The target is a HIT domain-containing protein.

Target sequence: MDCLFCKIAHEKIAAQVVYEDDNHLAFLDINPVTKGHTLVIPKKHADNFSQLSNQEAKELAGKVHQIARPLVQALGAEGYNLGMNNGPVAGQIIDHVHWHIIPRYGNDNLHLWQRSDYEADLLDQTFEKLQGKIK

Starting binder sequence: QKLSEYDRRQLEYAVNTVEGSADLLERRGKKSEVVETYAAAFELLKDRIELDPGDFDPEDPDEEIAIEKARKRIAKARRLLSQ

The two are predicted to dock like this:
């Protein structure tokens, strides 16, 4: 098994675990964006979200929902971001599907995604490309 | 030595995670688990970077010696990954 998160899920590498059941694990990110930045993973390996079955995706998202509120309440956070990076271009560096729960605090001075300038008809062109593609 | 930027970042994250895990376990007095954690890390790194096996032996009965040697070996891994 050549996956860091699989080794964490099977207790070969210790982590600061905040939630565990038979199928899922949540643990603190060692390089957090904010205090309490938490990763939620299935114990069964999947490279990214696209590789999960529909049922697996539902179960993982439900676990994130279950964990996020008590986590941020215990930390006194004022809100949180939920995120997932799928693929290297999007910033995924560990090939094991994981949700991020990033607690947010007043005056944490974090910036959201930078917006891009696009050509004037980008919206229409994008819309035309997508017609009929999403069912 | 042909390590992509993506693979390098993945392995650096793994080294950081292992060192944090080892520190936690050592503070709790769980030396055999420290050794196991480092052994698992070296398994992740083998075939990905050229890391001298050195004299680390995860079955060394002297756990403090095993930990010391593991720390020297992981430090070498970190230096290789930072190049």
């Amino acid at each position: 098994m050549d996956c860091l998160f699989c080794k964490i899920a099977h207790e070969k590498i210790a982590a600061q675990v905040v939630y565990e059941d038979d199928n899922h694990l949540a643990f603190l990110d060692i390089n957090p964006v904010t205090k309490g930045h938490t990763l939620v993973i299935p114990k069964k390996h999947a490279d990214n979200f696209s590789q999960l079955s529909n049922q697996e995706a539902k179960e993982l998202a439900g676990k994130v929902h279950q964990i996020a509120r008590p986590l941020v309440q215990a930390l006194g956070a004022e809100g949180y971001n939920l995120g997932m990076n799928n693929g290297p271009v999007a910033g995924q560096i560990i090939d094991h599907v994981h949700w991020h729960i990033i607690p947010r605090y007043g005056n944490d001075n974090l910036h959201l995604w930078q917006r891009s300038d696009y050509e004037a008809d980008l919206l229409d062109q994008t819309f035309e490309k997508l017609q009929g593609k999403i069912k | 030595q042909k390590l992509s930027e993506y693979d390098r970042r993945q392995l650096e994250y793994a080294v950081n995670t292992v060192e944090g895990s080892a520190d936690l376990l050592e503070r709790r007095g769980k030396k055999s688990e420290v050794v196991e954690t480092y052994a698992a890390a070296f398994e992740l790194l083998k075939d990905r970077i050229e890391l001298d096996p050195g004299d680390f032996d995860p079955e060394d009965p002297d756990e403090e010696i095993a930990i010391e040697k593991a720390r020297k070996r992981i430090a070498k891994a970190r230096r290789l990954l930072s190049q």

All structures and binding effects described here were computed, not measured.

## Trial 1: positions 24 and 44

The binder received L24→F and L44→G. L24 had rested against the target's Q16, and L44 against its D2, C3, L4 and K7. Predicted affinity was sharply lowered relative to the starting design, which remained the incumbent. No reliable complex emerged. Glycine removes a side chain and destabilizes helices, but the bulkier phenylalanine could also have been responsible.

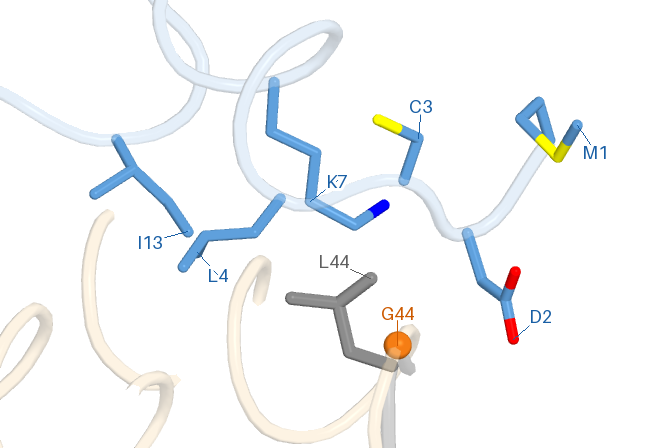
L44→G near target D2, C3, L4 and K7, with the old side chain gray, the new one orange and target residues blue. Dashes in these pictures mark polar contacts in a single prediction; the text goes by what most predictions agree on, which may be fewer bonds.

## Trial 2: positions 6, 13 and 24

Y6→V, Y13→Q and L24→A came together. On the target, Y6 had touched P88 and hydrogen-bonded to D95, Y13 had lain among L4, F5, I30, I93 and I94 while hydrogen-bonding to D29, and L24 had met Q16. In predicted binding, this was neither a gain nor a loss, and the incumbent stayed. V6 made no lasting contact, Q13 kept only target I94, and A24 grazed Q16. The contacts do not explain why so much could be given up.

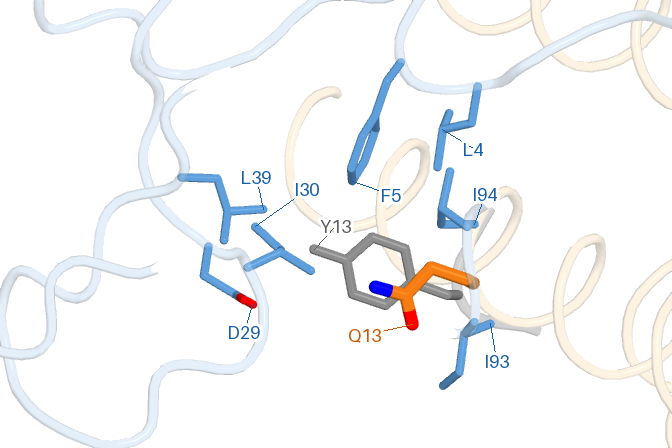
Y13→Q among target L4, F5, D29, I30, I93 and I94.

## Trial 3: position 36

E36→K reversed the charge of a binder residue that only brushed the target's K12. The modelled association was about as strong as the incumbent's, and the substitution was not kept. K36 was equally peripheral, probably too loosely placed for its charge to matter.

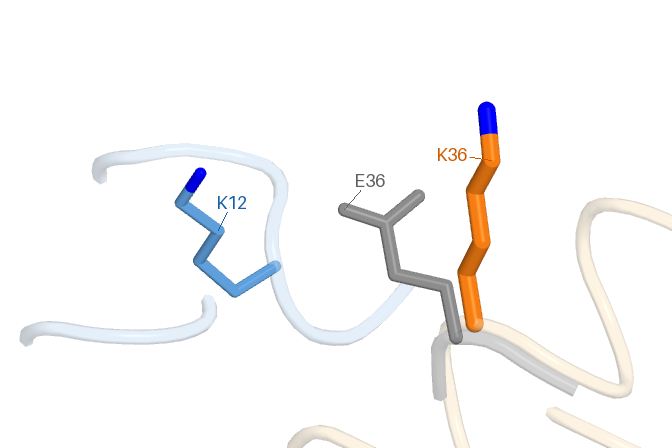
E36→K beside target K12.

## Trial 4: positions 9 and 13

R9→W replaced a binder residue lying against target I93, and Y13→K replaced the ring in the hydrophobic patch around target L4, F5 and I94. Predicted binding fell far short of the incumbent's, with no dependable docking. Burying a lysine charge there may have been costly, though the tryptophan's effect cannot be separated.

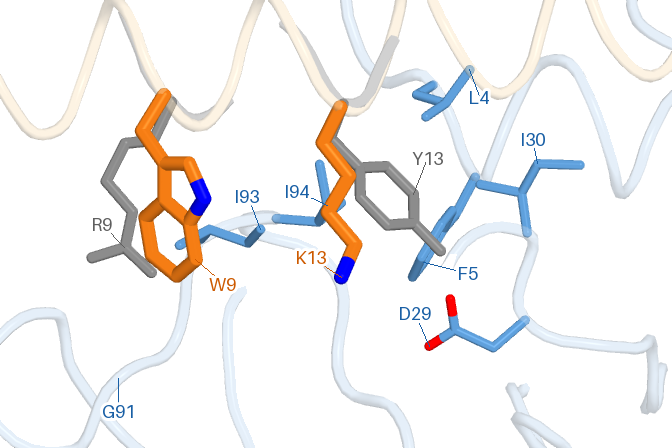
Y13→K and R9→W, laid onto the earlier design's pose, near target L4, F5, D29, I93 and I94.

## Trial 5: positions 10, 16 and 37

Q10 had hydrogen-bonded to the backbone of target I93, N16 had skimmed target I30, and T37 had leaned on target I13. With Q10→N, N16→M and T37→W introduced, predicted affinity fell steeply. The binder found no convincing position. The shorter N10 may have failed to reach the backbone, or W37 may have lacked room.

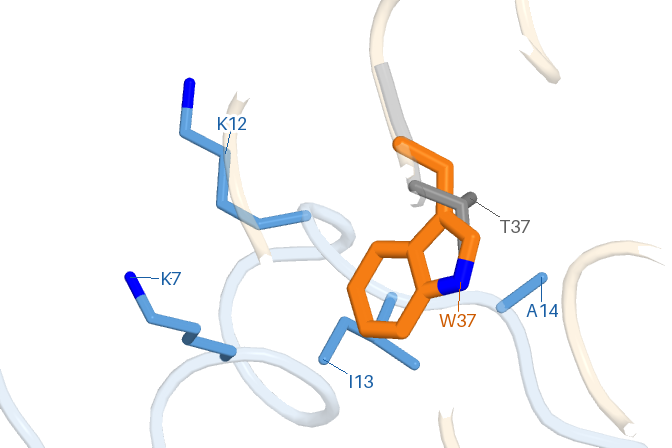
T37→W, laid onto the earlier design's pose, near target K12, I13 and A14.

## Trial 6: position 44

L44→E put an acid where the binder's leucine had covered target D2, C3, L4 and K7. Computed affinity was neither raised nor lowered appreciably, so the incumbent stood. E44 retained C3 and K7 and formed a salt bridge with the latter, while binder N16 gained a hydrogen bond to target N31. The new polar interactions plausibly offset the lost hydrophobic contact.

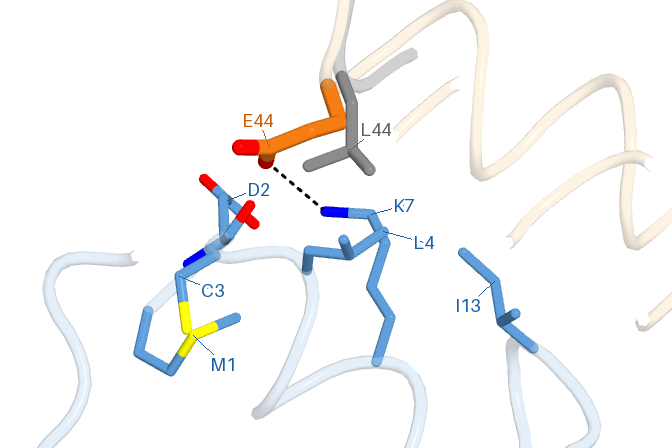
L44→E beside target D2, C3, L4 and K7.

## Trial 7: positions 40 and 44

A40→S was paired with L44→H. The binder's A40 had sat against target K12 and I13, and L44 against D2, C3, L4 and K7. The pair was a predicted improvement and became the incumbent. S40 hydrogen-bonded to the K12 backbone, and H44 bonded to D2 while preserving the leucine's other contacts. Binder N16 also settled against target I30. Either new hydrogen bond may have helped secure the second helix.

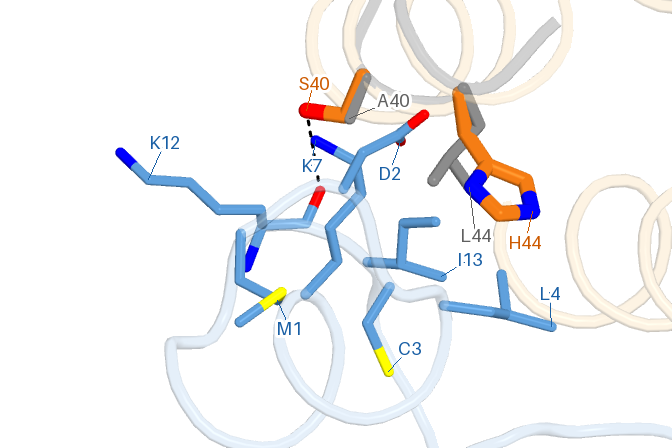
L44→H and A40→S facing target D2, C3, L4, K7 and K12.

## Trial 8: positions 21 and 24

S21→M and L24→V altered the binder's first helix, where S21 had hydrogen-bonded to the backbone of target A14 and L24 had touched Q16. The modelled association was much weaker than the incumbent's, and its geometry was uncertain. Methionine cannot replace the serine's hydroxyl and needs more space, while valine is a poorer helix former than leucine. Either could have contributed.

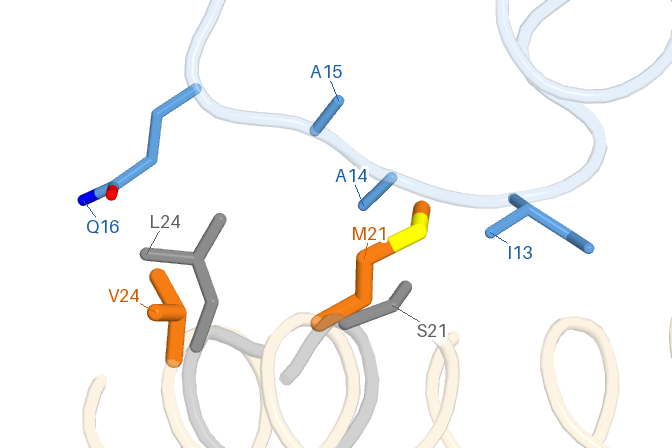
S21→M and L24→V, laid onto the earlier design's pose, near target A14, A15 and Q16.

## Trial 9: positions 13, 17 and 41

This trial combined Y13→T, T17→R and A41→S. Y13 had occupied the patch around target F5 and D29, T17 had touched target L4, and A41 had only just reached target I13. The variant was predicted to underperform the incumbent badly, and no trustworthy arrangement was found. A long, charged arginine beside L4 is one plausible cause, perhaps compounded by losing the ring.

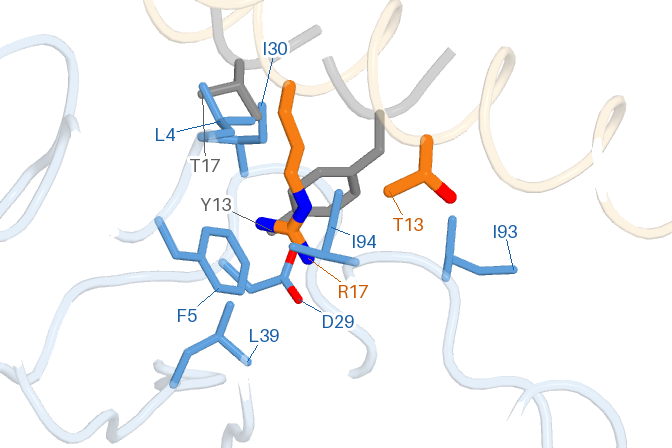
Y13→T and T17→R near target L4, F5, D29 and I30.

## Trial 10: position 16

The binder's N16 had touched target I30 and hydrogen-bonded to N31. With N16→L introduced, predicted affinity held steady, and asparagine was retained. L16 lay against both residues, apparently trading a hydrogen bond for nonpolar contact. Elsewhere, binder S40 shifted from target K12 to K7, and H44 lost its hydrogen bond to D2.

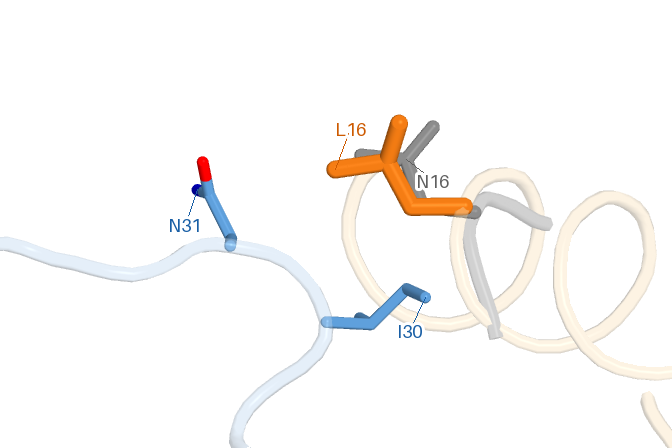
N16→L beside target I30 and N31.

## Trial 11: positions 9, 10 and 13

R9→E, Q10→M and Y13→W changed binder residues that had all contacted target I93, with Q10 bonding to its backbone and Y13 to D29. Expected affinity was greatly lowered relative to the incumbent, and no credible complex formed. Methionine cannot make the glutamine's bond, and tryptophan lacks the tyrosine's hydroxyl, but neither loss was isolated from the charge reversal.

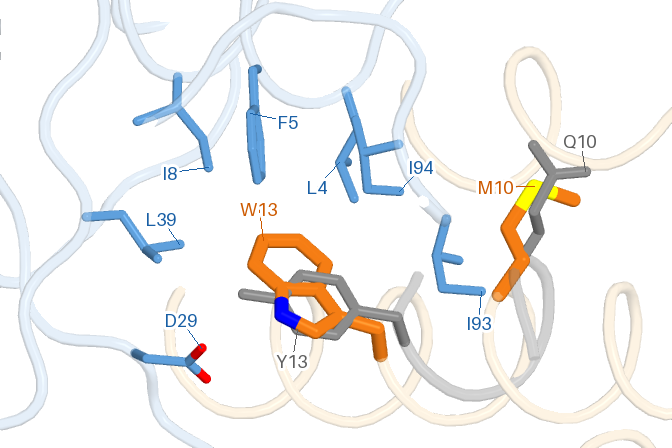
Y13→W and Q10→M near target L4, F5, D29, I93 and I94.

## Trial 12: position 37

T37→N replaced a binder threonine that by now only grazed target K12, I13 and A14. This was an improvement in predicted binding and became the incumbent. N37 hydrogen-bonded to the A14 backbone, while binder S21 lost its bond to that residue and Y6 gained contact with target I93. The amide probably reached exposed backbone that the shorter threonine could not.

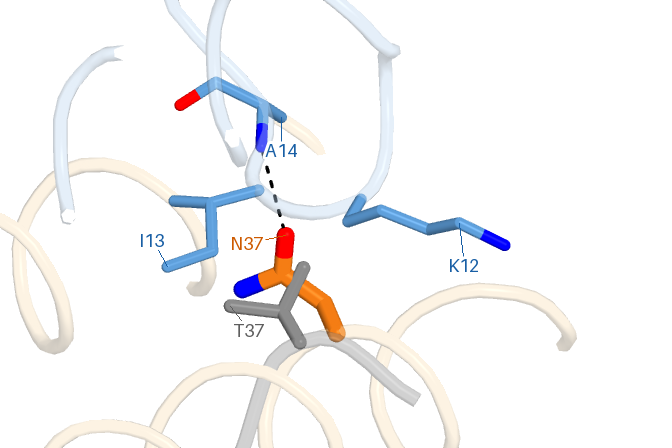
T37→N beside target K12, I13 and A14.

## Trial 13: positions 14, 44 and 75

Next came A14→M, H44→L and A75→E. The binder's A14 had hardly reached target L4, H44 lay against target L4 and K7, and A75 sat away from the interface on the third helix. The modelled association was stronger, and all three were carried forward. M14 reached target I94, the restored L44 covered D2, C3, L4 and K7, and E75 made no persistent contact. Added hydrophobic burial is the likely reason, though no single substitution can be credited.

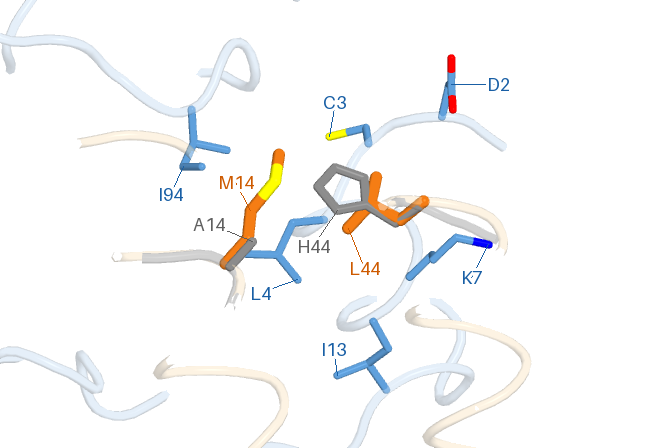
H44→L and A14→M with target D2, C3, L4, K7 and I94.

## Trial 14: position 47

D47→T removed a binder acid that sat close to the target's similarly charged D2. The variant was predicted to underperform the incumbent and was dropped. T47 touched D2, and binder Y6 bonded to target D95, but N16 lost its bond to target N31. Relieving repulsion would normally help, and these contacts offer no clear explanation.

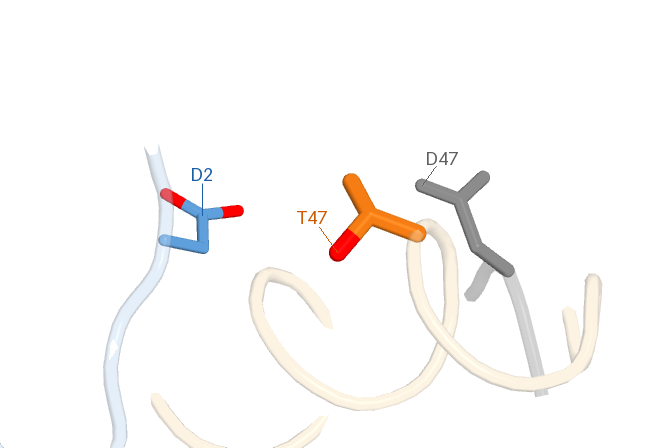
D47→T beside target D2.

## Trial 15: positions 9 and 24

The binder's R9 had lain along target I93, and L24 against A15 and Q16. With R9→Y and L24→I introduced, predicted affinity fell. Y9 scarcely reached I93, whereas I24 kept the leucine's partners. The rigid ring may have followed I93 less well than arginine's flexible chain, although isoleucine's branching could also have mattered.

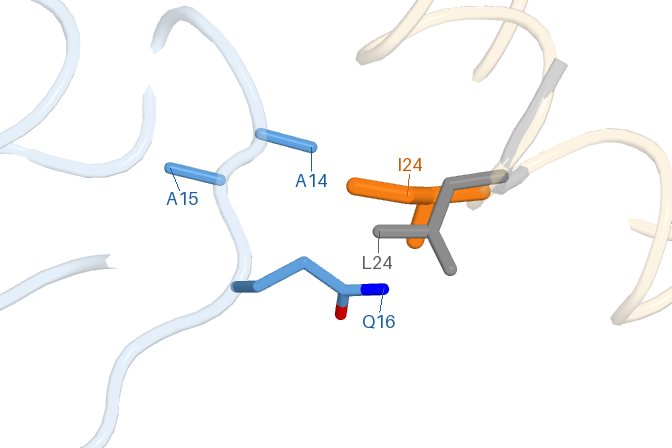
L24→I beside target A14, A15 and Q16.

## Trial 16: positions 6, 13 and 37

Y6→W, Y13→H and N37→L were made together. On the target, Y6 had touched P88 and I93, Y13 had filled the patch by F5 and D29, and N37 had bonded to the A14 backbone. Computed affinity was lowered drastically, with no well-defined binding mode. Leucine cannot make the asparagine's bond, which may have mattered alongside the altered rings.

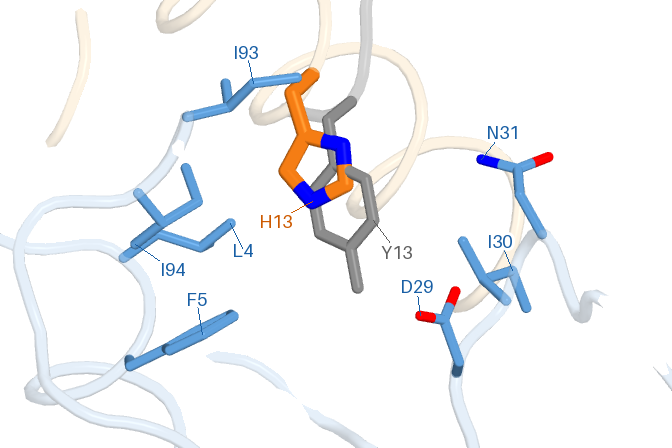
Y13→H among target L4, F5, D29, I30, I93 and I94.

## Trial 17: positions 6, 13 and 21

Y6→E, Y13→W and S21→Q replaced the binder's ring at target P88 and I93, its hydrogen bond donor to target D29, and its serine at the target A14 backbone. In predicted binding, this was a large step backward. E6 kept only P88, and W13 held the hydrophobic patch but lost D29, I30 and N31. Q21 bonded to target Q16 instead of A14, while binder N16 left I30 and N31 and R9 left I93. The larger residues may have displaced the first helix.

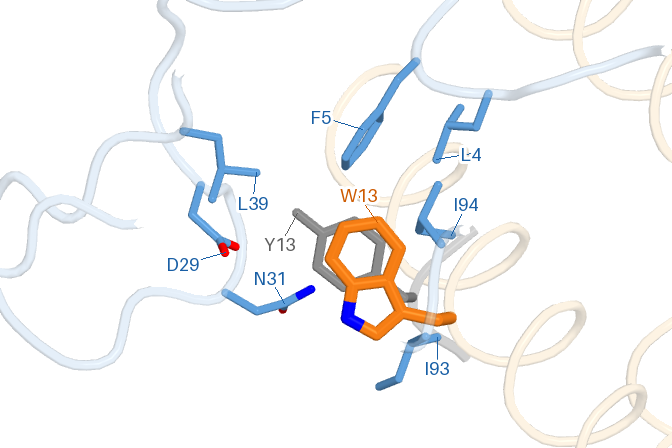
Y13→W among target L4, F5, D29, N31, I93 and I94.

## Trial 18: positions 36 and 40

E36→W and S40→T both faced target K12, which E36 had brushed and whose backbone S40 had hydrogen-bonded. The modelled association was weaker than the incumbent's. W36 found no stable partner, and T40 touched target K7, K12 and I13 without making the backbone bond. Binder E43 also lost its salt bridge to K7. Threonine's extra methyl may have disturbed a close fit, though it was not tested alone.

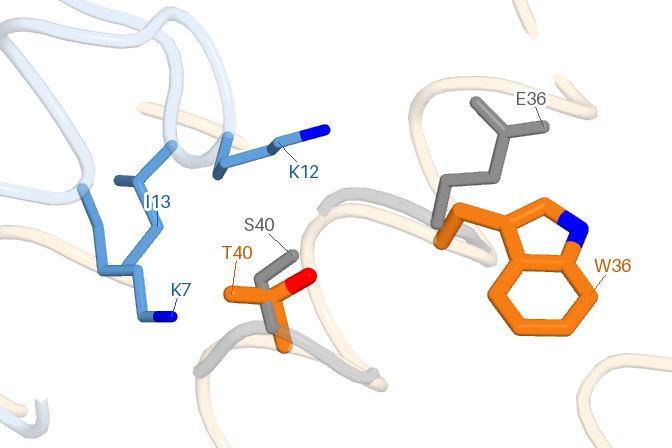
S40→T and E36→W near target K7, K12 and I13.

## Trial 19: position 21

S21→T added a methyl group to the binder serine that had hydrogen-bonded to the backbone of target A14. The variant was predicted to underperform the incumbent by a wide margin. T21 still touched A14 but lost the bond, binder N16 lost target I30 and N31, and Y13 no longer lay against target D29. New contacts from Y6 to target D95 and N37 to target I13 did not compensate. The site probably has little room for anything beyond serine.

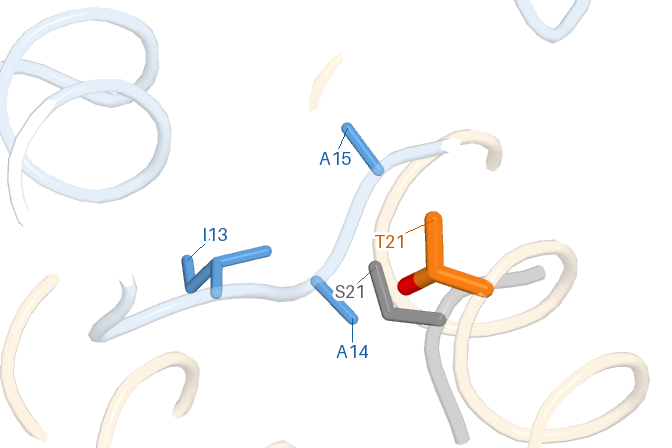
S21→T beside target I13, A14 and A15.

## The final design

The best design came from trial 13 and carried A14→M, T37→N, A40→S and A75→E, with position 44 back to leucine. It was predicted to bind far better than the starting design, through a confidently modelled interface.

Final binder sequence: QKLSEYDRRQLEYMVNTVEGSADLLERRGKKSEVVENYASAFELLKDRIELDPGDFDPEDPDEEIAIEKARKRIEKARRLLSQ

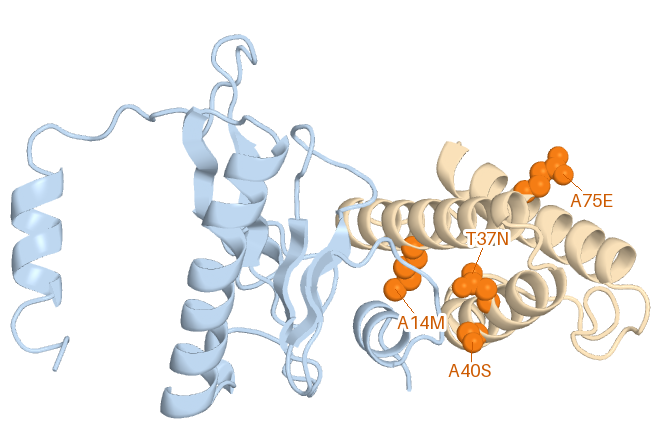
The final complex, with the target pale blue, the binder pale orange and side chains that differ from the start shown as orange spheres.

## What the target wants

The predictions favor small polar side chains that hydrogen-bond to the target's exposed backbone around K12 and A14. The clearest evidence is at binder position 21, where even threonine was a costly replacement for serine, and at 37, where asparagine alone brought a gain. Serine at 40 fits the same pattern, although it was only tested with other substitutions. Larger residues at 21 and 40, and hydrophobic ones at 37, appeared only in poorer variants.

Along the first helix, the models favor covering target L4, F5, I93 and I94 with binder Y13, M14 and T17, supported by Y6, R9 and the backbone hydrogen bond from Q10. Tyrosine suits position 13 because it combines a ring with a hydroxyl for target D29. Most variants replacing it fared far worse, but all carried other changes, and one with glutamine held level.

Binder position 44 appears to want a side chain that covers target C3 and K7. Leucine served in the best design, and histidine and glutamate were tolerated, whereas glycine is best avoided. The edges were more forgiving, with 16 accepting leucine and 36 accepting lysine. The predictions also favor leaving binder D47 in place despite its proximity to target D2, since replacing it with threonine weakened modelled binding.